# Fitting a nanobody to the helices of a DUF1798 protein

A helical surface that mixes hydrophobic and charged side chains poses a chemical problem: a binder must cover the oily patches while giving partners to the polar groups it shields from water. Here that surface belongs to a DUF1798 family protein from Metabacillus, and the binder is a nanobody. Nothing has been measured; all structures and outcomes are computed predictions.

Target sequence: MKKLEERIVYYSKQLLLYNDECLNRFMNGMKKEDVLFFEQVKPEFEAITEVARKWKEEAVNWVKEKKPKYIHELQIDSTIQNIEQIILQSFYKDTNKQRFTNLHHSVQYVLDSIISETEKSNKVNF

Starting nanobody: QVQLQESGGGLVQAGGSLRLSCAASGSSFPFSRAGWYRQAPGKQREFVAISRTSFDLYAGSVKGRFTISRDNAKNTVYLQMNSLEPEDTAVYYCNVMDGGGGYWGQGTQVTVSA

The predicted pose of the binder on its target:
Amino acid sequence: MKKLEERIVYYSKQLLLYNDECLNRFMNGMKKEDVLFFEQVKPEFEAITEVARKWKEEAVNWVKEKKPKYIHELQIDSTIQNIEQIILQSFYKDTNKQRFTNLHHSVQYVLDSIISETEKSNKVNF
Amino acid sequence: QVQLQESGGGLVQAGGSLRLSCAASGSSFPFSRAGWYRQAPGKQREFVAISRTSFDLYAGSVKGRFTISRDNAKNTVYLQMNSLEPEDTAVYYCNVMDGGGGYWGQGTQVTVSA
Repeated sequence: MKKLEERIVYYSKQLLLYNDECLNRFMNGMKKEDVLFFEQVKPEFEAITEVARKWKEEAVNWVKEKKPKYIHELQIDSTIQNIEQIILQSFYKDTNKQRFTNLHHSVQYVLDSIISETEKSNKVNF
Repeated sequence: QVQLQESGGGLVQAGGSLRLSCAASGSSFPFSRAGWYRQAPGKQREFVAISRTSFDLYAGSVKGRFTISRDNAKNTVYLQMNSLEPEDTAVYYCNVMDGGGGYWGQGTQVTVSA
């Protein structure tokens, strides 16, 4: 139980960092004509989505075990899809700023909610 | 529009300490996240530390030696760097984020001599 919560918090924090870095790239990064798919996009996409895959495994188990009121399995799946879009759009910028920041916020909300709920559980389980 | 001003860099001997400050001015306060990145000569900019509302996160290479903190009333984020090593030599950049975007400072040089 605590090992599950430690793992989900670890991966959630890693994904929050990556989500922040993608926002920074979108706002302040290179021009899209300078983007190199095989040298930049593909390696980052694969690295981040591997962490997201591990996060999903832990998050699905956590939802089944803790049955949190506002986090459901469909939100876990949609968060994976949103992370994939955040990575790609941070490089290619085929979407406007408002749409990108809304997507970023959606990912952040789920990750922050999981961290917050596990912190509440840890205090109660003492 | 947000402007960031870093200060506190300089030359220090290995084992020494420095405290970096980043003061924010502009219209978007308080920031939801504030942090530090660094770039050594010939290397890519790398993550150092970030302060979020409920937790701080550190790069493994600096965990236990560096401490991030912030004073929201002064719109300032700090990086206390202890037990400095020559490998910490870099230009340190402040980064802050709100719901509308991310902002960078101009950087401050930290040089750690053997």

Residues are numbered sequentially along each chain, not by an antibody scheme. Each round mutates the running best and is compared with it.

## The CDR2 loop

Round 1 tries S54Y, and predicted affinity falls. The binder's S54 only grazes target E119. Tyrosine offers more surface, but the variant cannot be placed reliably on the target, so contacts do not explain the loss.

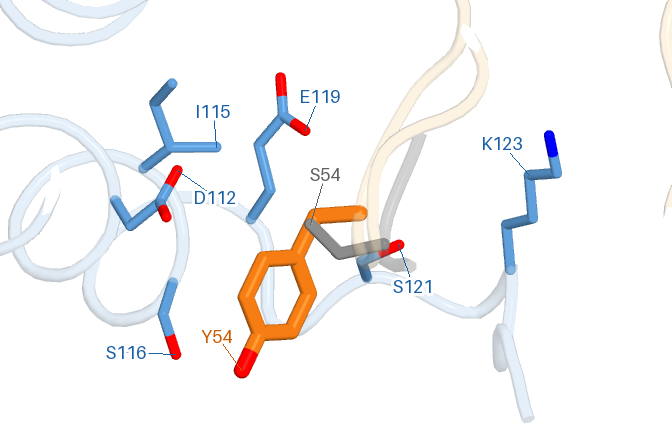
S54Y, with the old side chain gray, the new one orange, and target residues including D112, I115, S116 and E119 blue. Here and below, any dashes link polar atoms that lie close in one sampled model; some don't hold up in repeat predictions, and the text doesn't count them.

In round 2, L57Y scores below the starting design. The binder's L57 rests against target L17, a simple hydrophobic pairing. No dependable pose emerges with tyrosine, whose ring may be too bulky here.

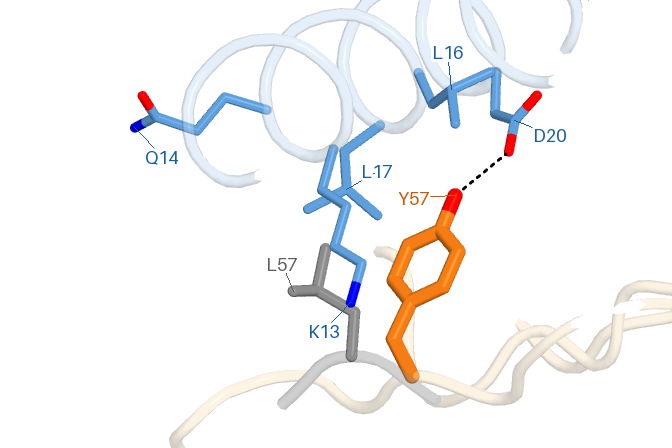
L57Y beside target K13, L16 and L17.

## The acidic center and CDR3

Round 3 combines R33F, R52K and Y103F, and predicted binding is reduced. The binder's R33 (CDR1) and R52 (CDR2) both form salt bridges with target D20 and hydrogen bonds with Q108, while its Y103 (CDR3) just brushes target N28. Disrupting that polar network is a plausible cost, though the new pose is uncertain.

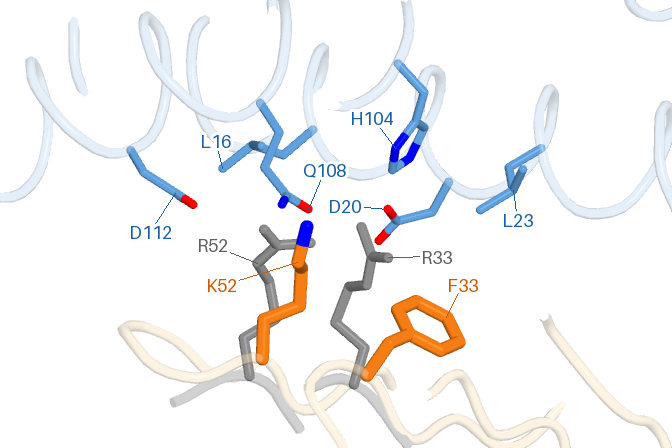
R33F and R52K laid onto the earlier pose, near target D20, H104, Q108 and D112.

With R52L and G102H in round 4, predicted affinity falls. Leucine cannot reproduce R52's salt bridges to target D20 and D112. In CDR3, G102 hydrogen-bonds through its backbone to target N28, a geometry histidine might disturb. The variant has no reliable pose, and either mutation could be responsible.

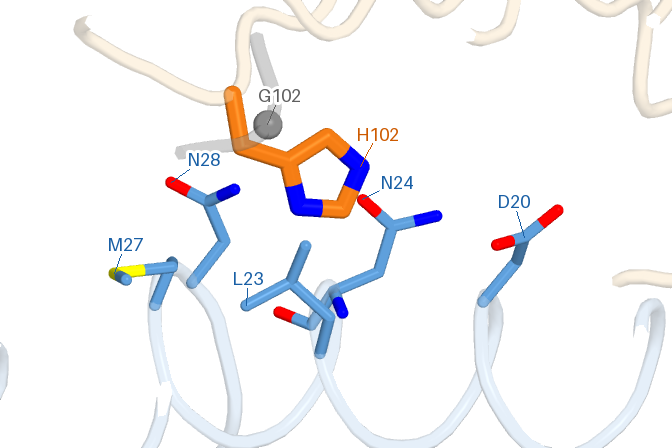
G102H laid onto the earlier pose, near target N24, M27 and N28.

Round 5 brings S54Y, M97R and G100Q, which together score below the running best. In CDR3, M97 lies against target D20, L23 and N24, and the G100 backbone hydrogen-bonds to target K97. Their replacements cannot be located with confidence, and since S54Y already loses alone, this says little about either position.

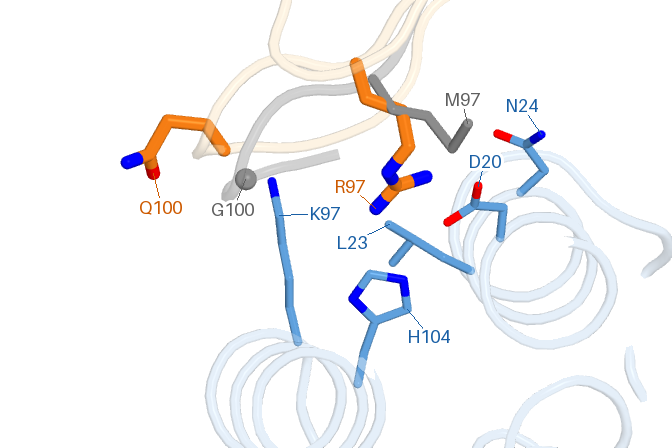
M97R and G100Q laid onto the earlier pose, with target D20, L23, N24 and K97.

Round 6 tests R52T alone, and predicted binding is reduced. Arginine lays its long side chain against target L16 while its charged tip reaches D20, D112 and Q108. Short, neutral threonine yields no trustworthy pose, suggesting that this reach and charge matter.

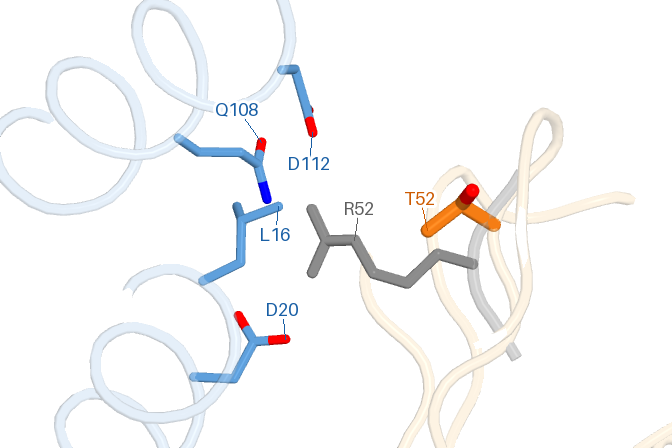
R52T among target L16, D20, Q108 and D112.

## The hydrophobic patches

Predicted affinity falls with F55Q in round 7. The binder's F55, in CDR2, nestles against target K13, L16 and I115. Glutamine leaves the pose unresolved, and its polar amide is probably a poor match for those hydrocarbon surfaces.

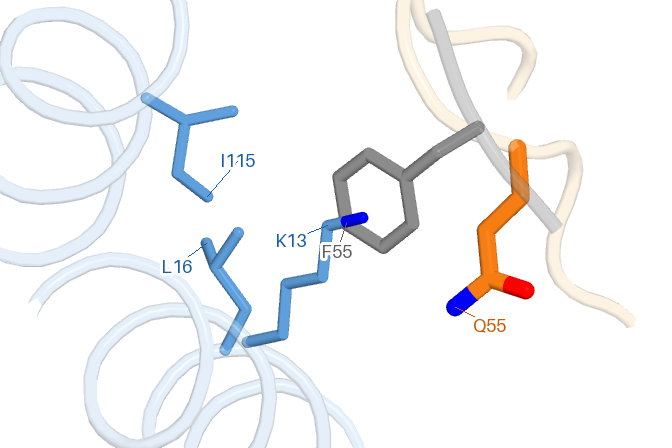
F55Q beside target K13, L16 and I115.

Round 8 makes M97I, and predicted affinity rises, so this becomes the running best. Isoleucine keeps methionine's packing against target D20 and L23 but gives up N24. No added contact at this position explains the gain; a stiffer, branched side chain may help hold CDR3 in shape.

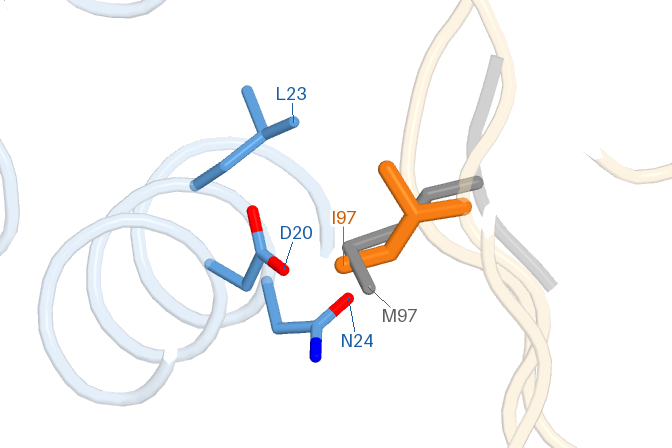
M97I beside target D20, L23 and N24.

In round 9, F55S scores far below the running best. Serine is too small to span target K13, L16 and I115 as the ring does, and no convincing pose results. As with glutamine, lost hydrophobic packing is the likely cause.

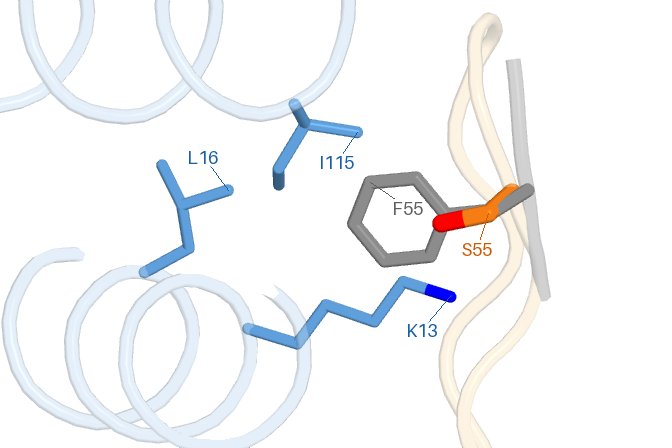
F55S laid onto the earlier pose, with target K13, L16 and I115.

Round 10 combines R52K, F55Y and L57A, and predicted binding is sharply reduced. These mutations shorten the partner of target D20 and D112, add a hydroxyl to the ring beside L16 and I115, and trim the side chain covering K13 and L17. With the pose uncertain, none can be singled out.

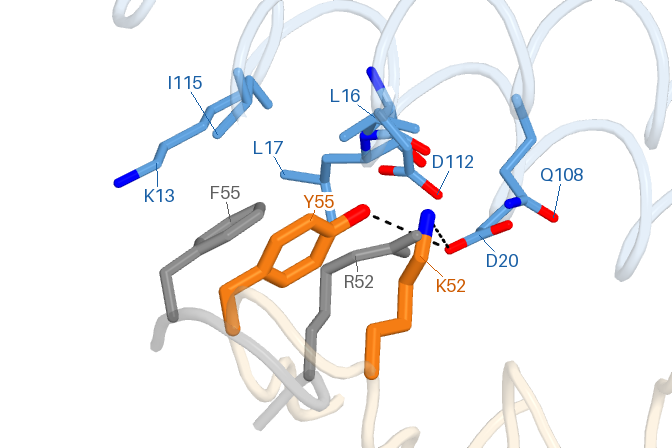
R52K and F55Y near target K13, L16, D20, D112 and I115.

## CDR1, CDR2 and the charged surface

Round 11 pairs R52K with G102K, and predicted affinity falls steeply. Beforehand, R52 bridges target D20 and D112, and G102's backbone bonds to target N28; afterwards, placement is unreliable. Lysine keeps arginine's charge but lacks its broad hydrogen-bonding tip, which may matter, although R52K is not isolated here.

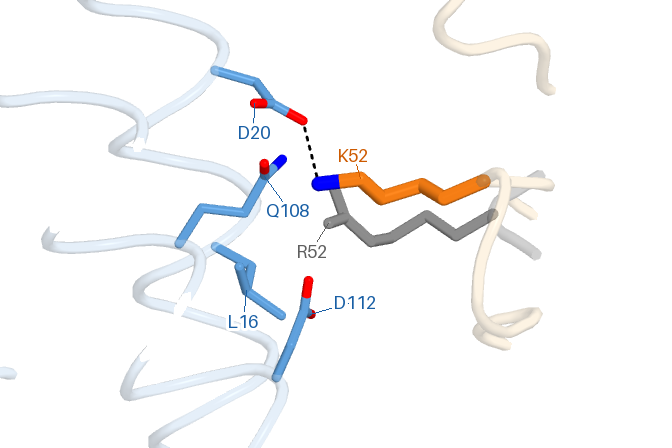
R52K among target L16, D20, Q108 and D112.

Round 12 pairs R33S with S54Y, and predicted binding is improved; both carry forward alongside I97. The binder's S33 hydrogen-bonds to target D20, replacing arginine's salt bridge there and dropping its bond to Q108. Where S54 hardly reached the target, Y54 now packs against I115 and S116. Tyrosine loses in round 1, so its value seems to depend on context: S33, I97 or both may let the ring settle.

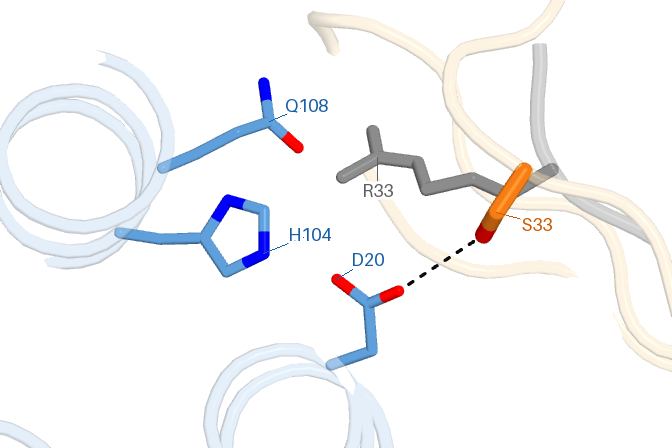
R33S beside target D20, H104 and Q108.

In round 13, S32R with F55I scores far below the running best. The binder's S32, in CDR1, lightly touches target Q108, while F55 covers target K13, L16 and I115. A long arginine might crowd the surface near Q108, but there is no firm pose to confirm this.

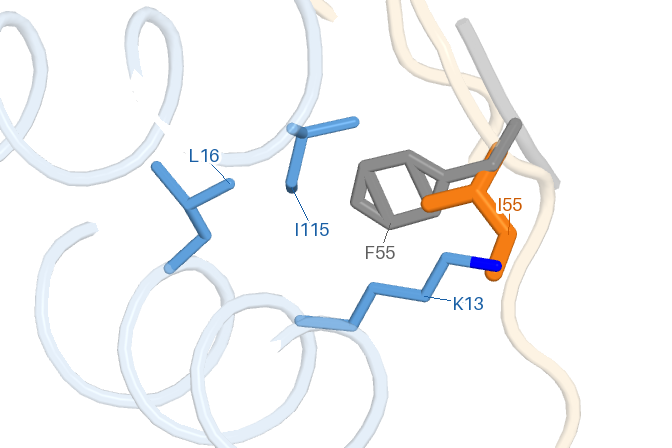
F55I laid onto the earlier pose, with target K13, L16 and I115.

Round 14 combines F55I, L57D and G100H, and predicted affinity rises, so all three are kept. I55 packs only against target I115. D57 trades leucine's contact with target L17 for packing and a salt bridge with K13, and H100 preserves the backbone hydrogen bond to target K97.

Elsewhere, binder S32 gains a hydrogen bond to target Q108, R52 gains one to the backbone of target L16, and Y54 meets target D112. Binder S33 loses its bond to target D20, and framework Y37 loses its contacts with target E21. The new charge pair is an appealing explanation, but the credit belongs to the set. Isoleucine is evidently acceptable here, which casts suspicion on S32R in round 13.

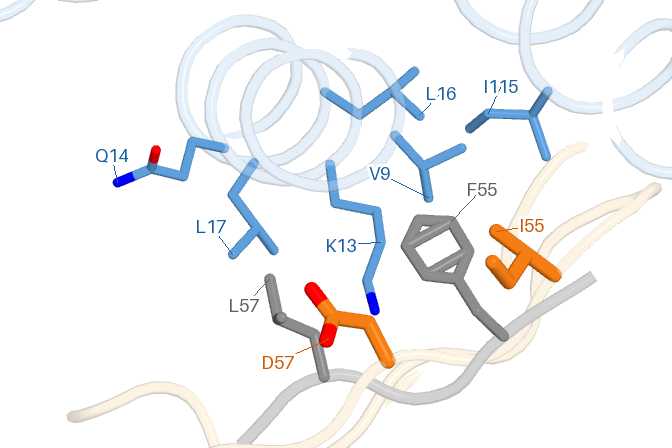
F55I and L57D near target K13, L16, L17 and I115.

Round 15 introduces R52W, D57W and I97H, and predicted binding is greatly reduced. The tryptophans remove the charges that pair with target D20 and K13, and histidine puts a polar ring where isoleucine meets target L23. No credible pose is found; lost salt bridges and added bulk could both contribute.

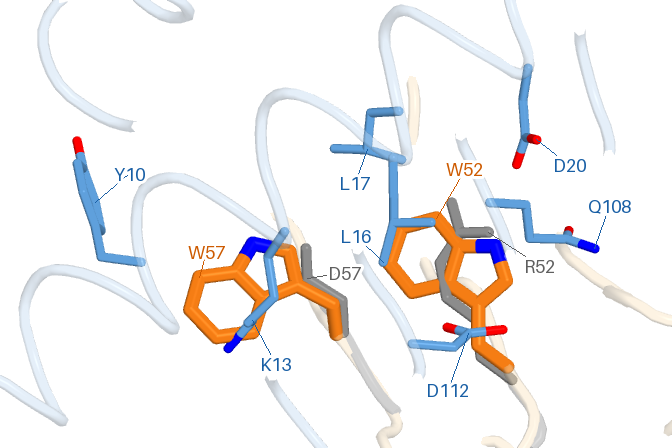
R52W and D57W laid onto the earlier pose, near target K13, L16, D20 and D112.

## The CDR3 glycines

With G101H in round 16, predicted affinity falls sharply. The binder's G101 only skims target L23, M27 and T101, yet histidine leaves the complex poorly defined. The loop may need glycine's flexibility, or may have little room for a ring.

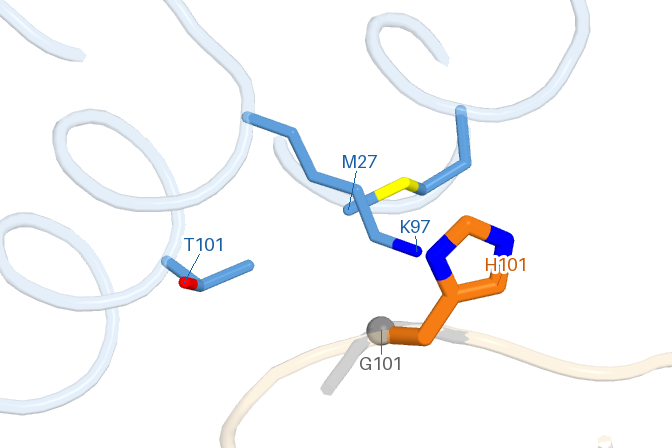
G101H laid onto the earlier pose, with target M27, K97 and T101.

Round 17 tries I55F, G101R and G102P, and scores far below the running best. F55 regains target K13 and L16, R101 merely brushes M27, and P102 presses against L23, N24 and M27, which glycine only grazed. Binder H100 gains contacts with target T101, H104 and H105 but loses its backbone bond to K97. The binder's D57 salt bridge and S32 hydrogen bond also disappear. Added packing apparently fails to offset those polar losses, or possible strain from replacing two glycines.

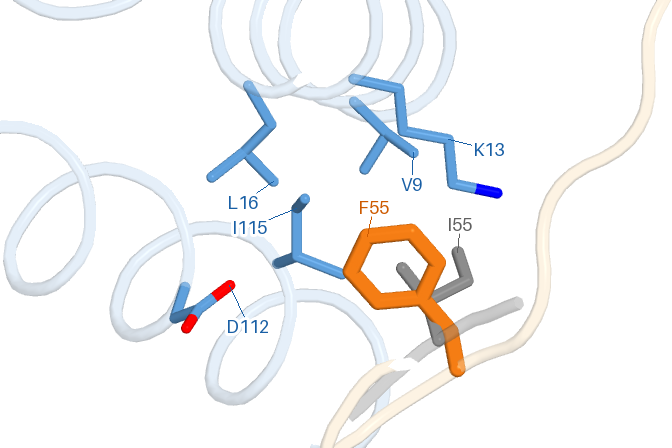
I55F near target K13, L16 and I115.

## The whole interface

The best design comes from round 14 and carries R33S, S54Y, F55I, L57D, M97I and G100H. It scores far above the start, and its interface is predicted with confidence.

Final nanobody: QVQLQESGGGLVQAGGSLRLSCAASGSSFPFSSAGWYRQAPGKQREFVAISRTYIDDYAGSVKGRFTISRDNAKNTVYLQMNSLEPEDTAVYYCNVIDGHGGYWGQGTQVTVSA

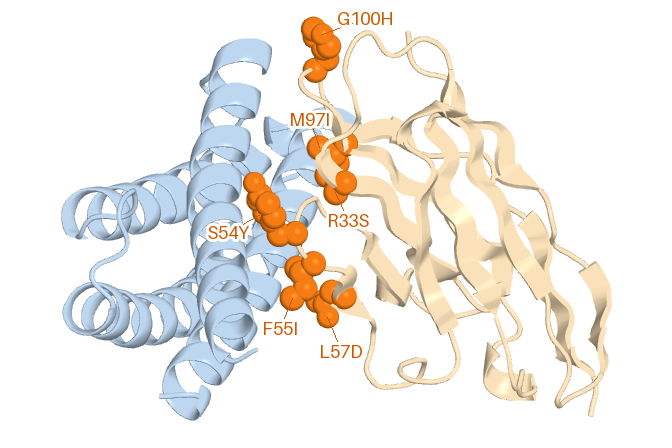
The final complex, with the target pale blue, the binder pale orange and side chains that differ from the start as orange spheres.

The predictions favor a binder whose CDR2 matches both the charges and the hydrophobic patches of this target. That means arginine at 52 for target D20 and L16, tyrosine at 54 against D112 and S116, a hydrophobic side chain at 55 for I115, and aspartate at 57 facing K13. The gains with Y54 and D57 come in combinations, the first with a small serine at 33 and the second with I55 and H100.

In CDR3, they favor isoleucine at 97 against target D20 and L23, a backbone at 100 that reaches target K97, and glycine at 101. Binder S32 and N95 add hydrogen bonds to target Q108 and N24, while framework F47 and W104 cover target L17 and N24.

The predictions argue against replacing the binder's R52 or G101, putting serine or glutamine at 55, or putting a large aromatic at 57. Arginine at 32 and substitutions at 102 also look unfavorable, though that evidence comes only from combined mutations.